Q: The target is a nuclear transport factor 2 family protein from Paraburkholderia nemoris.

Target sequence: MWIMLPMLGLTSPFASAECHGSRESNARSVALTFQEDFFNRHELAAGWRFLSSDYRQHNPNLPEGREPFIEFFSSYFSEHPEAHASVIRSAVDGDLVYVHVLFRSAPSDRGRAVVNIYRIRGKQIVEHWDVVQPVPAESRNANTMF

Starting minibinder: MSDDDDESIAEVIAELEELAKTDEEAFERFAAELRDAADDPELAEELGITPKEARRITKFVLIAFPKYVKRLQ

Predicted complex (target, then binder):
Amino acid sequence: MWIMLPMLGLTSPFASAECHGSRESNARSVALTFQEDFFNRHELAAGWRFLSSDYRQHNPNLPEGREPFIEFFSSYFSEHPEAHASVIRSAVDGDLVYVHVLFRSAPSDRGRAVVNIYRIRGKQIVEHWDVVQPVPAESRNANTMF
Amino acid sequence: MSDDDDESIAEVIAELEELAKTDEEAFERFAAELRDAADDPELAEELGITPKEARRITKFVLIAFPKYVKRLQ
Repeated sequence: MWIMLPMLGLTSPFASAECHGSRESNARSVALTFQEDFFNRHELAAGWRFLSSDYRQHNPNLPEGREPFIEFFSSYFSEHPEAHASVIRSAVDGDLVYVHVLFRSAPSDRGRAVVNIYRIRGKQIVEHWDVVQPVPAESRNANTMF
Repeated sequence: MSDDDDESIAEVIAELEELAKTDEEAFERFAAELRDAADDPELAEELGITPKEARRITKFVLIAFPKYVKRLQ
């Protein structure tokens, strides 16, 4: 019986499924940690840690690039020191993380429903989109927007 | 720009943010050293960064900590 050196096998269906789940769990963790550190703790260094050097912005009201993004929110957090993004839920689709938040500039603000969409590469955010809907004073139903 | 450069800048910025909360005089001294390191390669090396990195960090400090703008310019 011939004994050969073990070869690294990565073709198992279960190994492949586990790799996808671990990769998606890592992507979710990157996005949610950035949400907390940057938007809730107002730690501007999180912008340098999590946003890539080639970071691309698709929100037409925000500037392109990592450093301009950080600069924009530095001013915003100075004006709104109690700004907070409450994470309601999240979902992962491949390298995209969708984070549904209630964003409020202050505790008295009714806020905005925001879906942040982050593209993750490794441990960094390389791309961002969002969808925004203001929370109105009145609703045609008895449910919240969340 | 390399991942090593980004890590160096992020570590320095994290230290600056902590000092801004805990020790304003130490923040001002460190920020002034970073400004000076932009034109002093030996000082930059002592701080563990390049002169270019020092320049980028100083630009960030002026944006993020505007109450220190006069002392750094």

All structures and changes in binding discussed here are predicted, not measured.

Would the variant with p.Asp3Glu and p.Glu17Arg hurt the binder's grip on the target?

A: Yes, it is predicted to weaken binding. Glu17, in the binder's first helix, hydrogen-bonds to the backbone of target Leu44 and Ala45, while loop residue Asp3 only grazes target Gln124. The variant cannot be placed reliably. Arginine may suit those backbone groups poorly, though either mutation could be responsible.

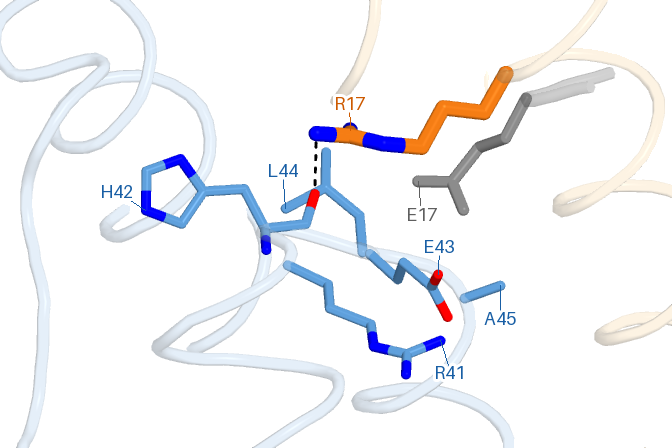
The p.Glu17Arg site, with the old side chain gray, the new one orange and target residues Arg41 to Ala45 blue. These views use one predicted model apiece and draw its polar contacts as dashes; the text follows the consensus of the predictions, so the two can differ.

Q: Is the binder worse than the incumbent, the best design so far, after p.Ala64Phe?

A: Yes, it is expected to bind worse. Ala64, in the binder's fourth helix, lightly brushes target Leu44 and Ser74. With phenylalanine no convincing arrangement emerges, perhaps because the ring is too bulky.

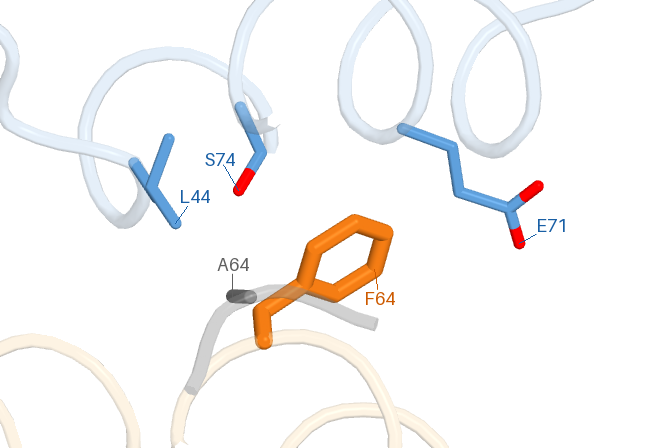
The p.Ala64Phe site beside target Leu44, Glu71 and Ser74.

Q: With p.Glu17Tyr and p.Arg56Tyr, would the complex be more or less stable?

A: Less stable, by prediction. The binder gives up both the Glu17 carboxylate and Arg56, which reaches from the fourth helix to rest against target Trp48 and form a salt bridge with target Glu67. Where the tyrosines would sit is uncertain.

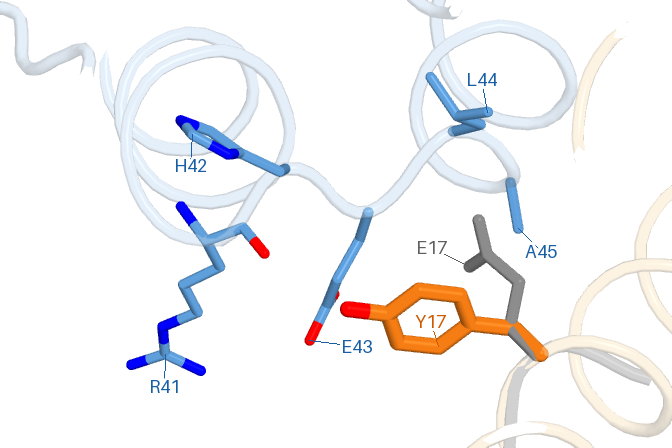
The p.Glu17Tyr site, overlaid on the earlier pose, with target Arg41 to Ala45.

Q: Would p.Met1Gly with p.Glu17Val loosen the binder's hold?

A: Yes, modelled binding weakens, leaving no dependable pose. Binder Met1 only skims target Ser53 and Arg66, so the likelier cause is valine, whose side chain cannot make glutamate's hydrogen bonds.

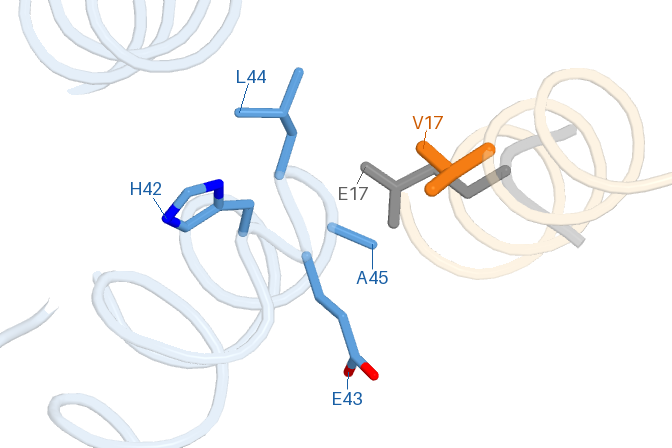
The p.Glu17Val site with target His42 to Ala45.

Q: Does the variant with p.Met1Asp and p.Glu17Ile bind worse than the incumbent?

A: Yes, it is predicted to, and its placement is unresolved. Like valine, isoleucine offers only hydrocarbon where the target backbone appears to favor a polar partner.

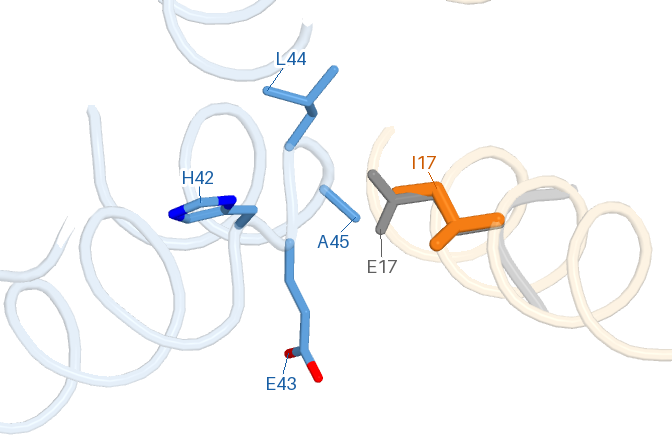
The p.Glu17Ile site, overlaid on the earlier pose, with target His42 to Ala45.

Q: If p.Arg56Ile went in, would the complex be more or less stable?

A: About equally stable in the model, so the starting design remains the incumbent. Isoleucine still touches target Trp48. It loses the salt bridge to target Glu67 but also removes a positive charge near target Arg66, and these effects may cancel.

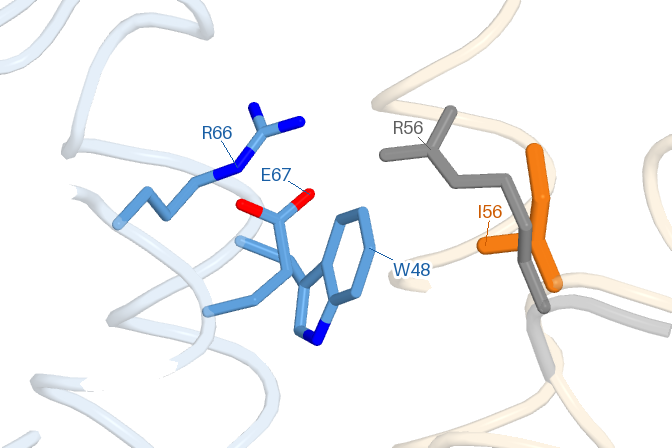
The p.Arg56Ile site with target Trp48, Arg66 and Glu67.

Q: Would p.Asp6Leu with p.Phe60Ile hurt the grip?

A: Yes, computed binding weakens. Binder Asp6 pairs with the opposite charge of target Arg66, and binder Phe60 nestles against target Leu44, Trp48 and Ile70. The variant has no trustworthy pose; losing the charge, the ring or both could explain it.

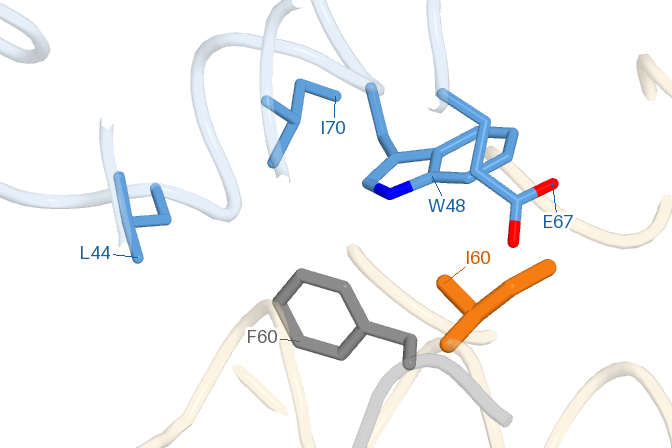
The p.Phe60Ile site with target Leu44, Trp48, Glu67 and Ile70.

Q: Is the binder worse after p.Ile13Ala and p.Glu17Asn?

A: Yes, it is expected to bind worse, with no clear docking position. Binder Ile13 lies against target Ala45 and Trp48, a surface alanine probably covers less well. Asparagine is polar but may be too short to replace Glu17.

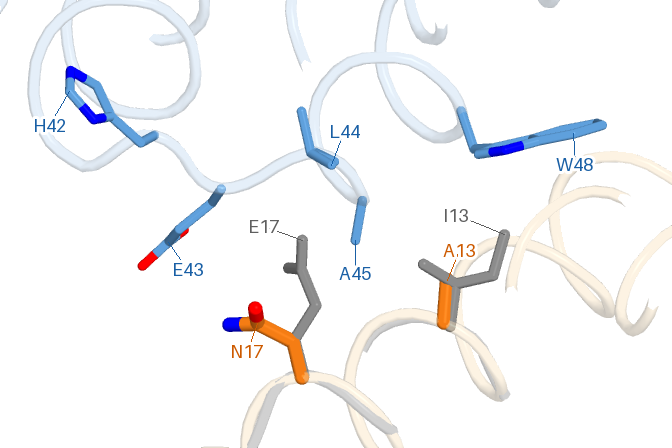
The p.Glu17Asn and p.Ile13Ala sites, overlaid on the earlier pose, with target His42 to Ala45 and Trp48.

Q: Would p.Arg56Lys make the complex more or less stable?

A: More stable, by prediction, and this variant becomes the incumbent. Lysine stays near target Arg66 and loses arginine's contacts with target Trp48 and Glu67, so its own contacts do not explain the gain. The benefit may lie elsewhere: binder Glu7 now forms a salt bridge with target Arg49, and binder Phe60 reaches target Glu71.

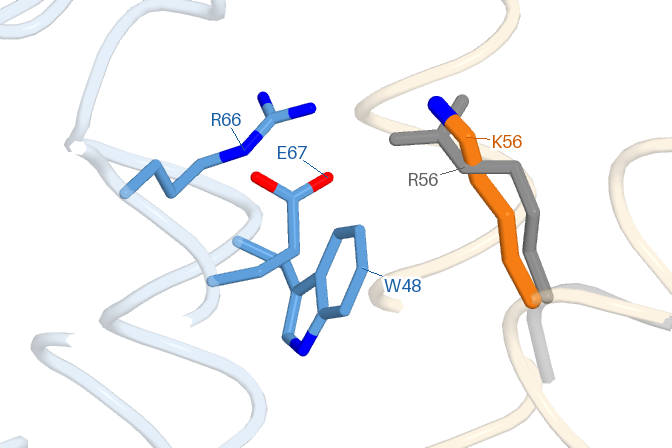
The p.Arg56Lys site with target Trp48, Arg66 and Glu67.

Q: Would adding p.Lys59Arg and p.Phe60His weaken the hold?

A: No, predicted binding improves, and both carry forward. Binder Lys59 has no steady partner, whereas Arg59 forms a salt bridge with target Glu67. Binder His60 gives up target Ile70 and Glu71 but keeps a ring against Leu44 and Trp48, adding a hydrogen bond to the latter. Either new polar contact could help.

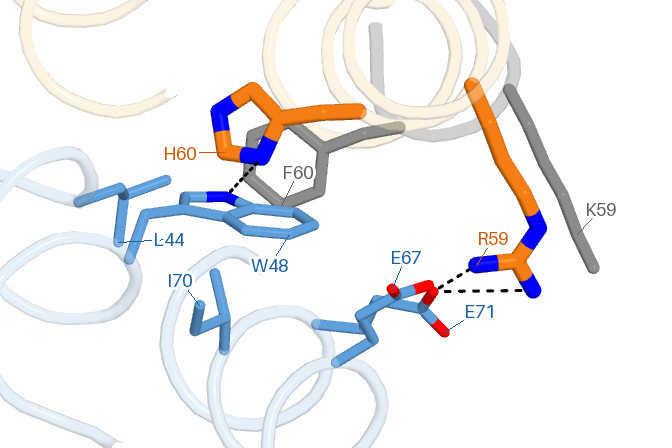
The p.Phe60His and p.Lys59Arg sites with target Leu44, Trp48, Glu67, Ile70 and Glu71.

Q: Is the binder worse than this incumbent after p.Asp5Asn and p.Ala64Thr?

A: No, it is modelled to bind better, and both are kept. Binder loop position 5 makes no lasting contact either way. Thr64 settles against target Leu44 and Ser74, which alanine hardly reaches, suggesting room for a modest side chain, though not for phenylalanine.

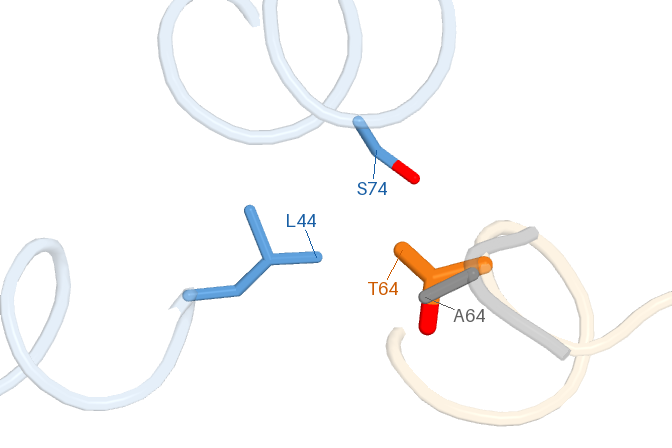
The p.Ala64Thr site with target Leu44 and Ser74.

Q: With p.Asp4Glu, would the complex be more or less stable?

A: About equally stable, as computed, so the incumbent stands. The charge is unchanged, and neither residue in this binder loop engages the target consistently.

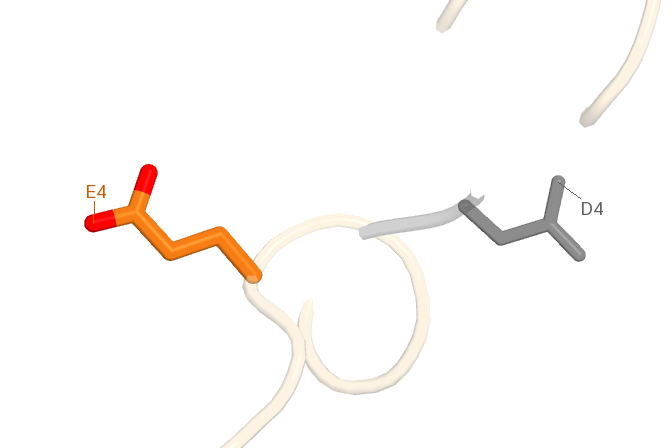
The p.Asp4Glu site, with the old binder overlaid on the new pose and no target residue close enough to draw.

Q: Would p.Ala14Gln with p.Lys56Gln hurt the grip?

A: Yes, binding is expected to weaken. In the incumbent, Ala14 grazes target Ala45, while Lys56 leans on target Trp48 near Arg66. The binder's new Gln14 and Gln56 hydrogen-bond to target Arg49 and Glu67, respectively. The Trp48 contact at position 56 disappears, but the contacts give no clear explanation.

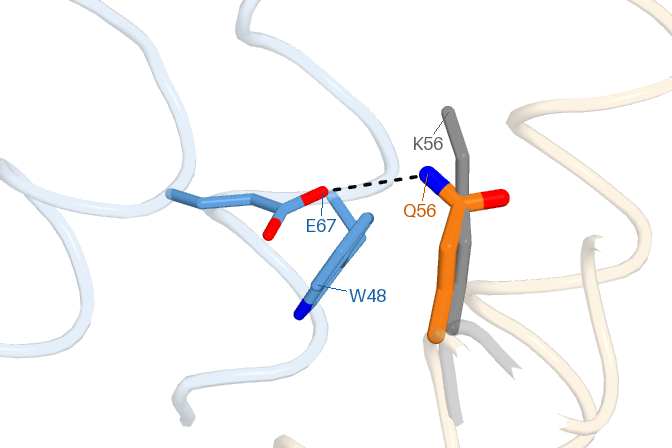
The p.Lys56Gln site with target Trp48 and Glu67.

Q: Does the binder fare worse with p.Ile9Tyr and p.Glu17Val?

A: Yes, predicted binding is far worse, and no reliable pose emerges. Binder Ile9 sits against target Trp48, where tyrosine may crowd the interface, compounding the loss of Glu17's hydrogen bonds.

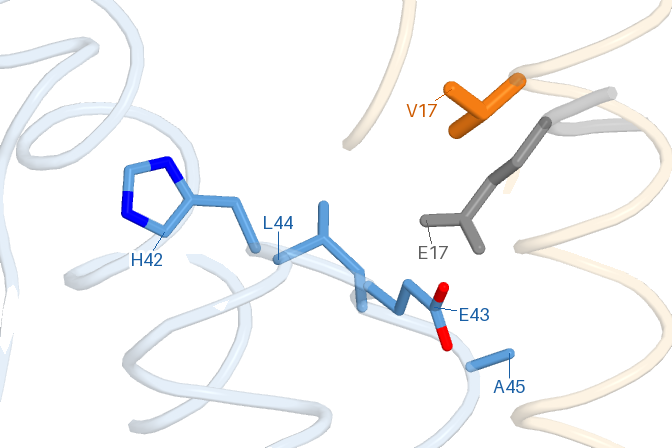
The p.Glu17Val site, overlaid on the earlier pose, with target His42 to Ala45.

Q: If p.Glu7Ser went in, would stability rise or fall?

A: It is predicted to fall. Binder Glu7 forms a salt bridge with target Arg49, whereas short, neutral serine finds no steady partner. The links from binder Asp6 to target Gln124 and from binder Arg59 to target Glu67 also vanish, suggesting that Glu7 helps position the binder.

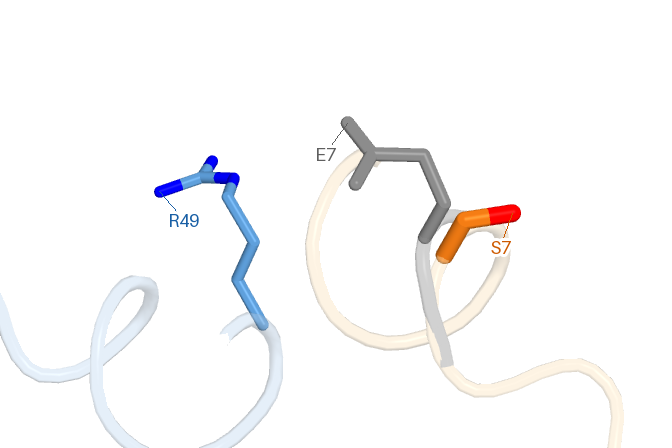
The p.Glu7Ser site with target Arg49.

Q: Would p.Ser8Ala with p.Lys67Tyr loosen the hold?

A: No, modelled binding improves, and both are kept. Binder Ser8, its alanine replacement and Lys67 all lack persistent target contacts. Tyr67, in the fourth helix, lies against target Leu44 and Ser74 and hydrogen-bonds to the backbone of target His42. Its ring and hydroxyl plausibly extend the interface, although the pose also shifts and neither mutation is tested alone.

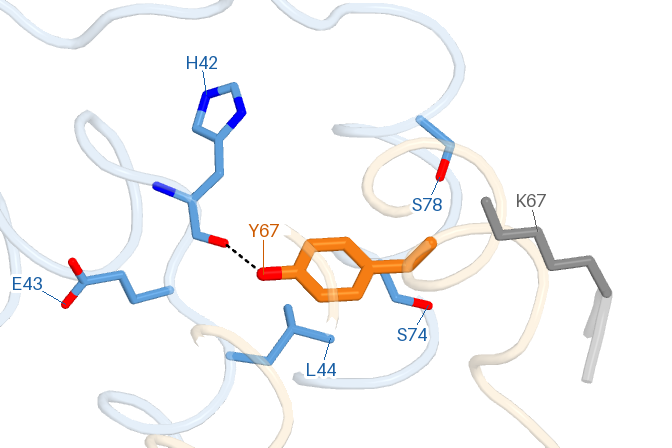
The p.Lys67Tyr site, with the old binder overlaid on the new pose, near target His42, Leu44, Ser74 and Ser78.

Q: Which design is best overall?

A: This last incumbent, carrying p.Asp5Asn, p.Ser8Ala, p.Arg56Lys, p.Lys59Arg, p.Phe60His, p.Ala64Thr and p.Lys67Tyr. It is predicted to bind far better than the start, with a confidently modelled interface.

Final sequence: MSDDNDEAIAEVIAELEELAKTDEEAFERFAAELRDAADDPELAEELGITPKEARKITRHVLITFPYYVKRLQ

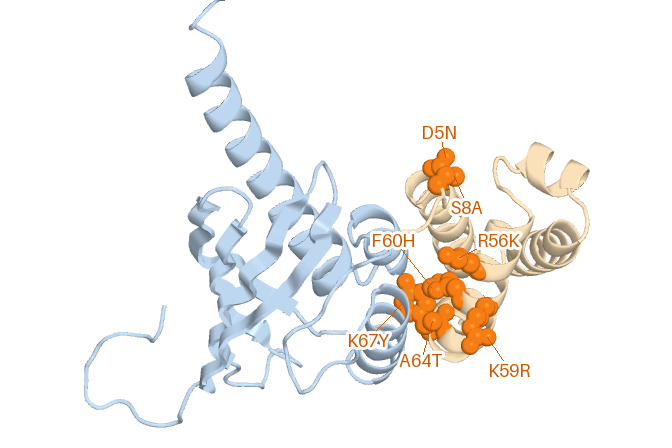
The whole final complex, with the target pale blue, the binder pale orange and side chains that differ from the start as orange spheres.

Q: What does this target want from a binder?

A: The predictions favor covering target Leu44, Ala45 and Trp48 with two helices. The binder's first helix supplies nonpolar Ile9, Ala10 and Ile13. Its fourth supplies rings that also hydrogen-bond, His60 and Tyr67, with compact Thr64 between them.

Around that core, they favor acidic binder residues: Asp6 for target Arg66, Glu7 and Glu11 for target Arg49, and Glu17 for the backbone of target Leu44 and Ala45. Lysine does best among the residues tried at binder position 56. A salt bridge to target Glu67 appears optional, since the final interface lacks one.

They argue against a bulky ring at binder position 64, serine at 7 and replacing Glu17. Every variant lacking that glutamate is predicted to bind worse, although each also carries a second mutation.